Researcher: The binder is a 114-residue nanobody, numbered sequentially along its chain, and the target is enterobactin synthase component D from a Deltaproteobacteria bacterium.

Target: MAGLGLKKEIKGVGIDLESFSRSVDFKIRRHVCVDSELEWLESLPTKQANRALRIIFSAKESIFKCIYPGTKTYLTFKDAAVSVNETEKNFKFIIFKSFPGIIQQGFPHGGRYSEMDKMLLTSVYI

Starting design: QVQLVETGGGLVQPGGSLRLSCTASGFTAGDDFLTWYRQAPGKQRELVAVIFISRNRANYTDSVRGRFTISRDNTKNMVYLQMNSLKPEDTAVYYCNVDSNESWGQGTQVTVSS

How does it sit?

Modeller: Every structure and outcome here is a prediction, with no experiment behind it. The nanobody's CDR2 lies across a target helix carrying Ser36, Glu39 and Trp40 and strands carrying Ala81, Ser83 and Ile94. Framework residues Tyr37 and Leu47 hydrogen-bond to Gln105 in a target loop, and Arg65 forms a salt bridge with the target's Asp35. CDR1 and CDR3 reach the target around Pro108 and Phe107.

Researcher: What does Glu102→Gly do in CDR3?

Modeller: It ranks worse than the parent, the best design so far. Glu102 only grazes the target's Phe107, yet with glycine there is no reliable docking. Added loop flexibility may be responsible.

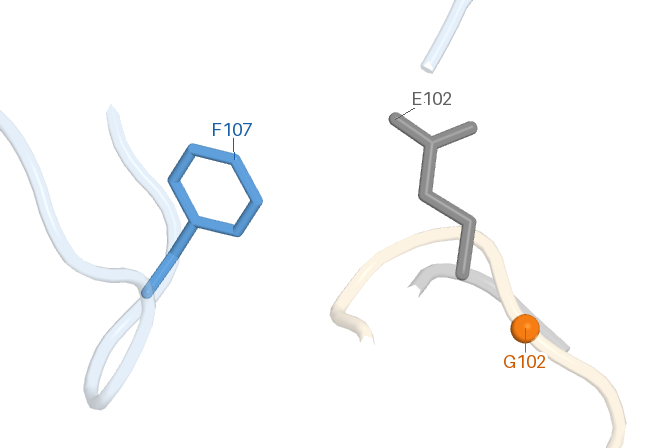
Glu102→Gly near the target's Phe107, with the old side chain gray, the new one orange and target residues blue. The close-ups each come from a single predicted structure, whose polar contacts are dashed; the text follows the consensus of the predictions, so the two can differ.

Researcher: And Glu102→Leu?

Modeller: That also underperforms in silico, with the placement again uncertain. Leucine might have suited the target's Phe107, and it lacks glycine's flexibility. Both edits remove a charge, which may matter more than the faint contact suggests.

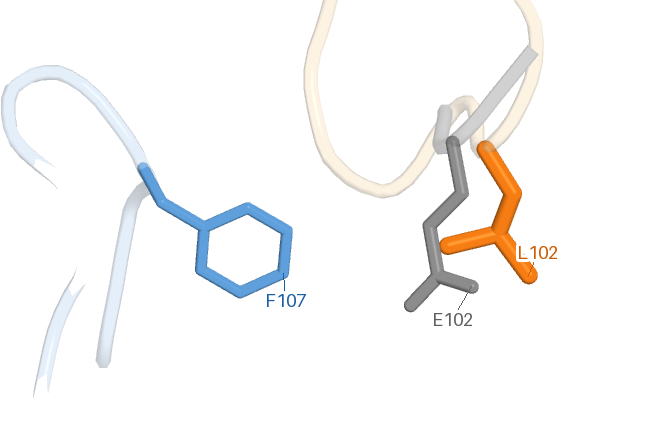
Glu102→Leu beside the target's Phe107.

Researcher: What about Phe33→Asp in CDR1?

Modeller: It is predicted to be severely damaging. Phe33 rests against the target's Lys92, Ile94 and Pro108, whereas the aspartate variant has no dependable pose. Stripping water from a carboxylate is probably costly on this largely nonpolar patch, even with a lysine nearby.

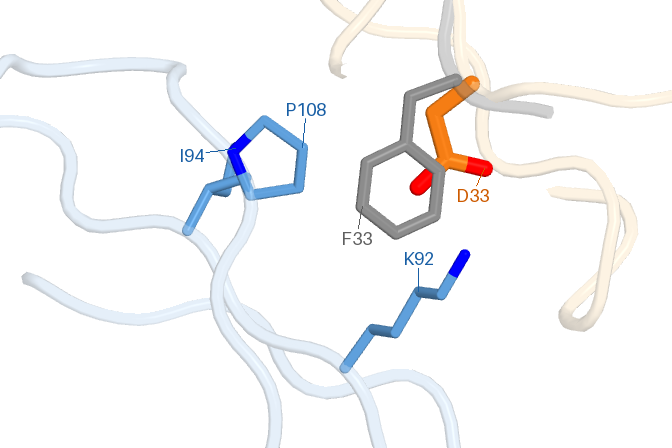
Phe33→Asp, overlaid on the parent's pose, with the target's Lys92, Ile94 and Pro108.

Researcher: How does Phe52→His fare in CDR2?

Modeller: It ranks far worse. Phe52 covers the target's small Ser36, Ala81 and Ser83 side chains, and with histidine the docking becomes unreliable. A smaller, more polar ring may cover them poorly.

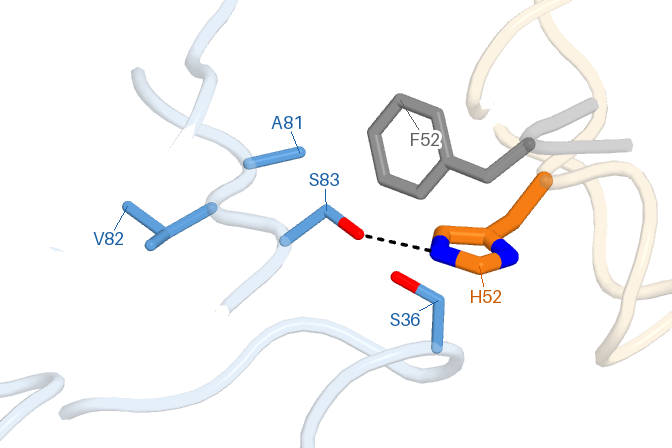
Phe52→His with the target's Ser36, Ala81 and Ser83.

Researcher: And Arg55→Thr, in the same loop?

Modeller: This is predicted to stabilize the complex, and the variant becomes the parent. Arg55 leans on the target's Trp40 and hydrogen-bonds to the Val84 backbone, while threonine makes no lasting contact. The contacts don't explain the gain, though pinning down a long, flexible arginine may cost more than it returns.

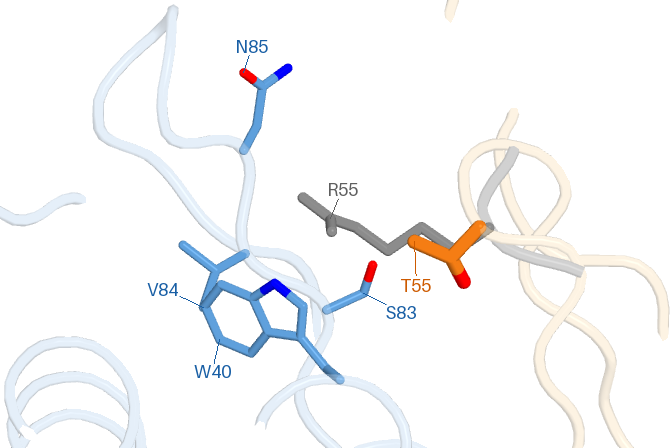
Arg55→Thr near the target's Trp40, Ser83 and Val84.

Researcher: What happens with Arg57→Lys, also in CDR2?

Modeller: The modelled interface deteriorates sharply. Arg57 lies along the target helix at Ser36, Glu39 and Trp40, but the lysine variant cannot be placed with confidence. Positive charge alone is apparently no substitute.

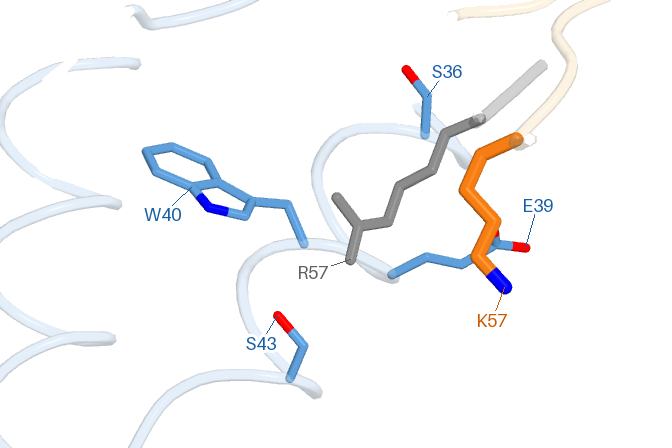
Arg57→Lys against the target's Ser36, Glu39 and Trp40.

Researcher: And its CDR2 neighbour, with Asn59→His?

Modeller: That underperforms badly in silico. Asn59 nestles against the target's Val34 and Phe96, hydrogen-bonding to Ser36 and to the backbone of Asp35 and Ser36. Histidine leaves no trustworthy pose, perhaps because its ring cannot match the compact amide's bonding geometry.

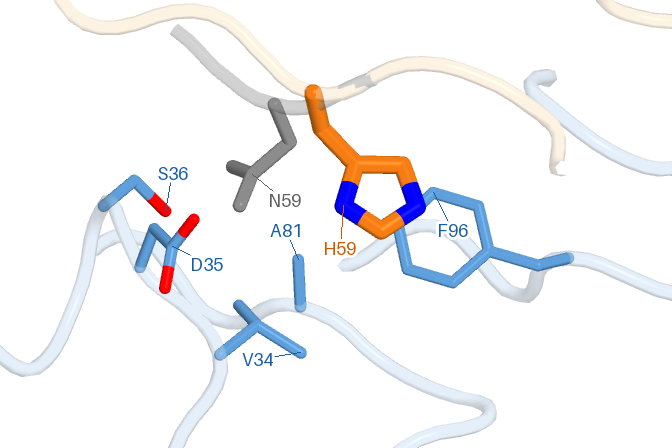
Asn59→His among the target's Val34, Asp35, Ser36 and Phe96.

Researcher: What does Arg57→Ser give?

Modeller: It is predicted to be tolerated, with no real gain, so the parent stays. Serine still touches the target's Ser36 and Glu39 but loses Trp40, and the binder's Asp32 gains a hydrogen bond to the target's Ser83. Neither length nor charge seems essential here, which leaves the lysine result unexplained.

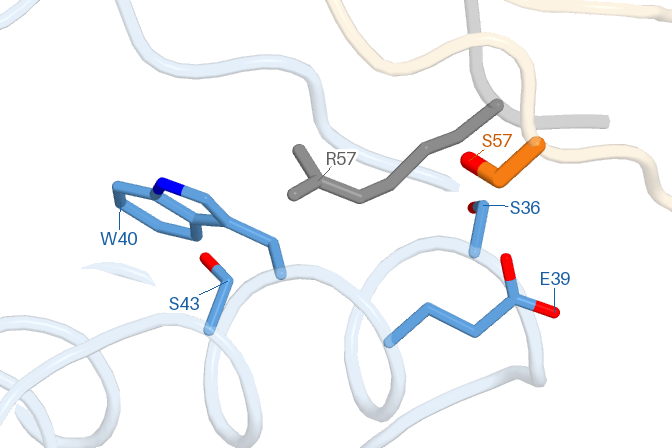
Arg57→Ser beside the target's Ser36, Glu39 and Trp40.

Researcher: How about Ser100→Gly in CDR3?

Modeller: The modelled interface improves, and this edit joins Thr55 in the parent. Serine presses on the target's Phe107, whereas glycine only brushes Phe107 and Pro108. The binder's Trp104 now meets Phe107, and its Phe52 gains contact with the target's Ala81. The nanobody may be settling into a better fit.

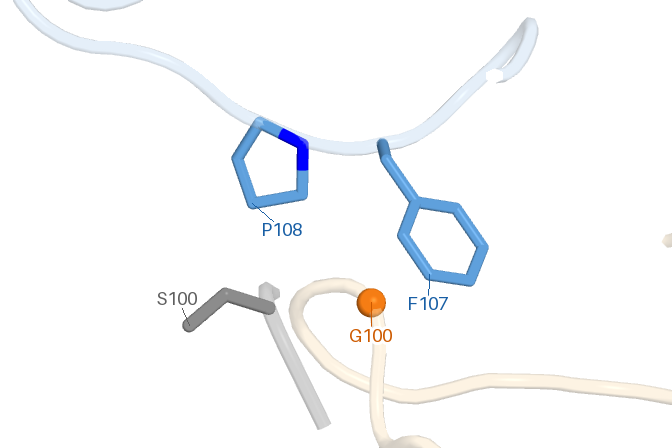
Ser100→Gly near the target's Phe107 and Pro108.

Researcher: And Asp99→Glu, next door?

Modeller: It ranks far worse. Aspartate just skims the target's Pro108, while the longer glutamate contacts Pro108 and Lys92 and forms a salt bridge with that lysine. The binder's Phe52 also gains the target's Ser36. These additions don't explain the drop, and they show that a new salt bridge need not help.

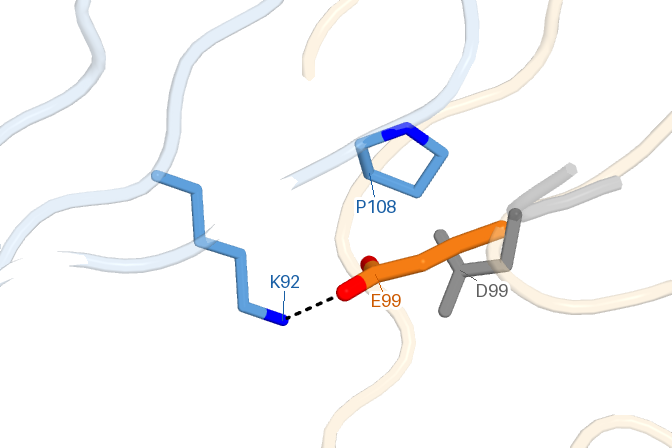
Asp99→Glu with the target's Lys92 and Pro108.

Researcher: What is predicted for Phe33→Val?

Modeller: It outperforms the parent by a wide margin in silico and is carried forward. Phenylalanine touches the target's Ile94 and Pro108, and valine keeps only Pro108. Taken with aspartate, this suggests a site that prefers a nonpolar side chain but has limited room.

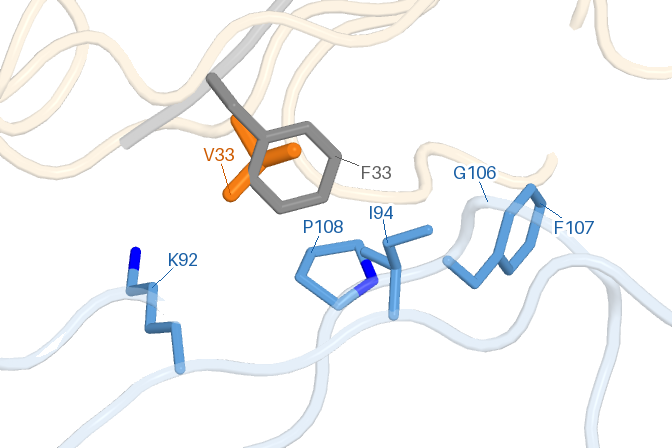
Phe33→Val near the target's Lys92, Ile94 and Pro108.

Researcher: And Asn59→Arg?

Modeller: This is predicted to destabilize the complex greatly. Asparagine's hydrogen bonds to the target's Asp35 and Ser36 give way to an uncertain pose. As with histidine, a larger side chain probably cannot fit between the helix and Phe96, even with an acid close by.

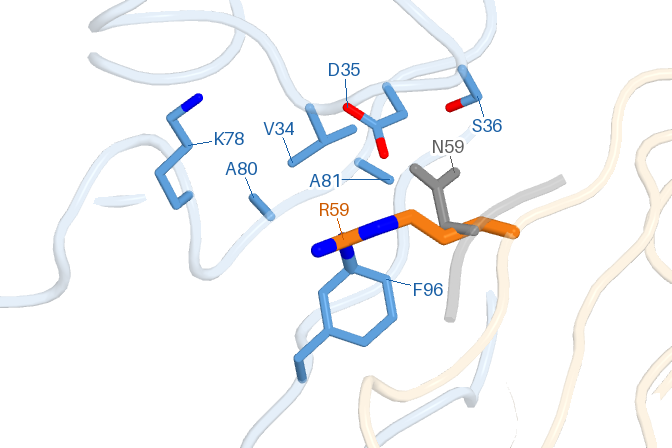
Asn59→Arg among the target's Val34, Asp35, Ser36 and Phe96.

Researcher: What about Thr35→Tyr, at the end of CDR1?

Modeller: The modelled interface deteriorates markedly. Either residue only grazes the target's Gly106, but the binder's Tyr37, Leu47 and Asn59 lose their contacts with Phe107, Gly106 and Val34, respectively. Its Asp32 gains a salt bridge to the target's Lys92, and Asp32 and Asp99 reach Pro108. The bulky ring may tilt the nanobody away from its framework contacts.

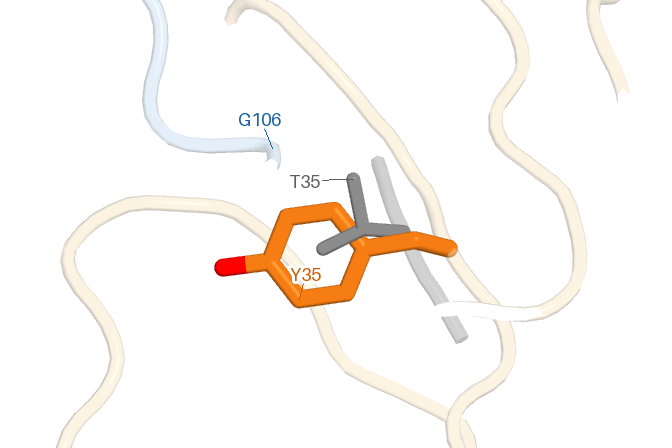
Thr35→Tyr beside the target's Gly106.

Researcher: How does Arg57→His compare?

Modeller: It ranks worse. Histidine keeps all of arginine's partners on the target helix and adds a hydrogen bond to Glu39, while the binder's Gly30 backbone bonds to the target's Lys92. The contacts don't account for this, and the replacements at 57 follow no simple trend in size or charge.

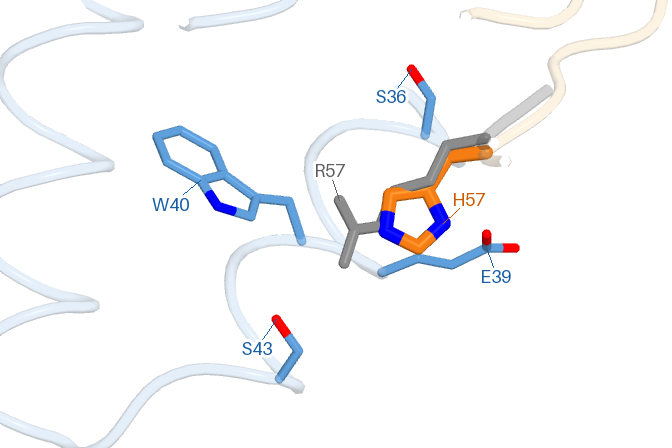
Arg57→His against the target's Ser36, Glu39 and Trp40.

Researcher: And Val50→Ala, at the start of CDR2?

Modeller: The ranking is essentially unchanged, and the parent keeps valine. Alanine hardly reaches the target's Ile94, which valine sits against. The binder's Arg57 loses Glu39, and Asn59 loses Val34 and its bond to the Asp35 backbone. A new hydrogen bond from Thr55 to the target's Ser83 may compensate.

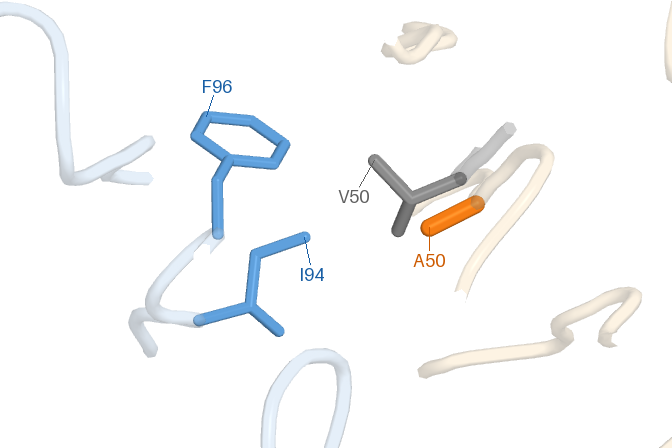
Val50→Ala near the target's Ile94 and Phe96.

Researcher: What does Gly100→Met do?

Modeller: It is predicted to be neutral and is not kept. Glycine's light touch on the target's Phe107 and Pro108 disappears, and methionine finds no steady partner. The binder's Tyr37 and Trp104 lose packing on that loop, while Asp32 pairs with the target's Lys92 and, along with Asp99, reaches Pro108. Since methionine matches glycine, small size alone cannot explain glycine's advantage over serine.

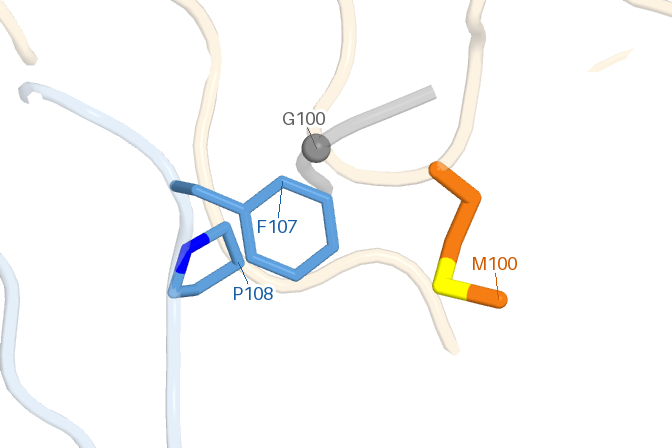
Gly100→Met near the target's Phe107 and Pro108.

Researcher: And Asp31→Tyr in CDR1?

Modeller: It performs about level with the parent in silico, so aspartate stays. Asp31 bonds to the target's Lys92 through its backbone, whereas tyrosine makes no persistent contact. The binder's Asp32 takes up a salt bridge with Lys92, and Leu47 loses the target's Gly106. The side chain at 31 seems to contribute little.

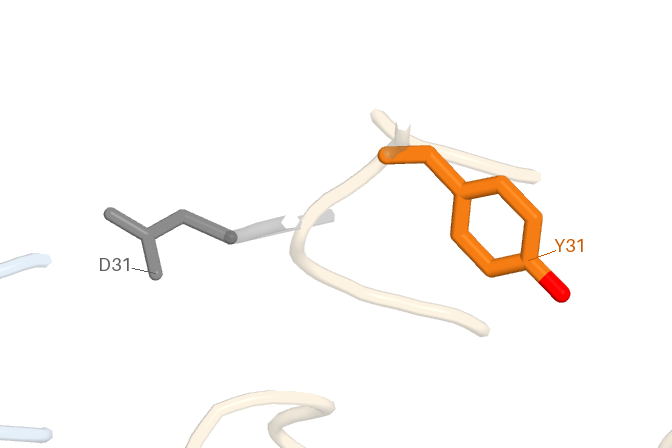
Asp31→Tyr, with the parent overlaid on the variant's pose and no target residue near enough to draw.

Researcher: What about Phe52→Leu?

Modeller: It is predicted to be highly damaging. Phenylalanine covers the target's Ala81 and Ser83, but leucine scarcely reaches Ser83, and a new salt bridge from the binder's Asp32 to Lys92 does not make up for it. With histidine, this suggests the site needs a ring that is both broad and nonpolar.

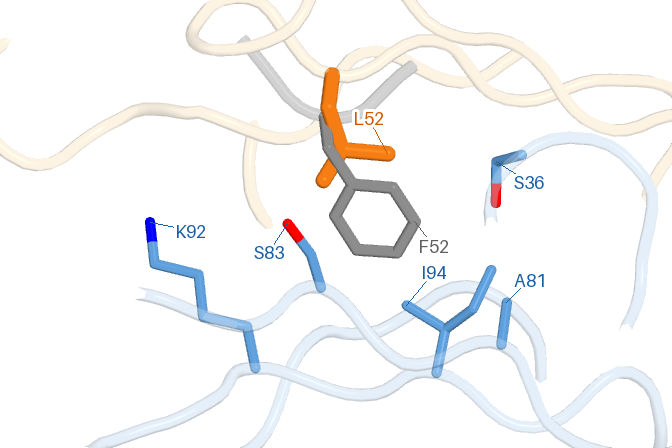
Phe52→Leu with the target's Ala81 and Ser83.

Researcher: Which design comes out best overall?

Modeller: The one carrying Arg55→Thr, Ser100→Gly and Phe33→Val. It ranks far better than the start and has a confidently predicted interface.

Final design: QVQLVETGGGLVQPGGSLRLSCTASGFTAGDDVLTWYRQAPGKQRELVAVIFISTNRANYTDSVRGRFTISRDNTKNMVYLQMNSLKPEDTAVYYCNVDGNESWGQGTQVTVSS

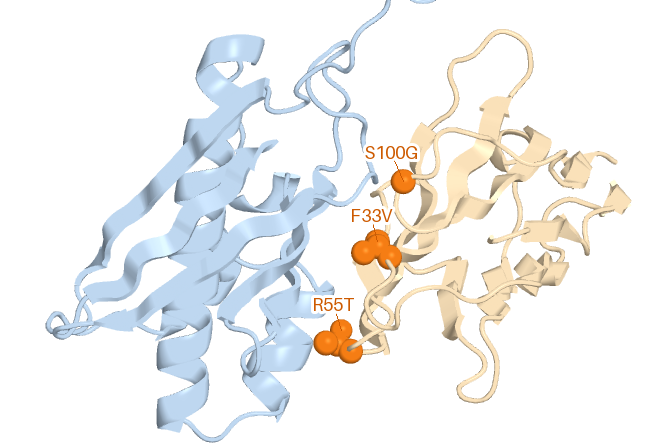
The final complex, with the target pale blue, the binder pale orange and the side chains changed from the start as orange spheres.

Researcher: So what does this target want from a binder?

Modeller: The predictions favor a broad nonpolar ring at binder position 52, over the target's Ala81 and Ser83, and a compact amide at 59, bonding to the start of the helix. Position 33 does best with a small hydrophobic residue against the target's Pro108. Threonine is preferred to arginine at 55, and glycine to serine at 100. Arginine or serine serves at 57, and the variants at 31 and 50 make little difference.

In the final model, the binder's Tyr37, Leu47 and Trp104 hold the target's Gln105–Phe107 loop, though no edit tests them directly. Its Arg65 and Asp99 form salt bridges with the target's Asp35 and Lys92.

The predictions argue against bulk at 35 or 59, aspartate at 33, histidine or leucine at 52, lysine or histidine at 57, lengthening Asp99, and swapping Glu102 for glycine or leucine. Extra contacts are a poor guide here, since every retained edit shrinks a side chain and reduces its own contact with the target.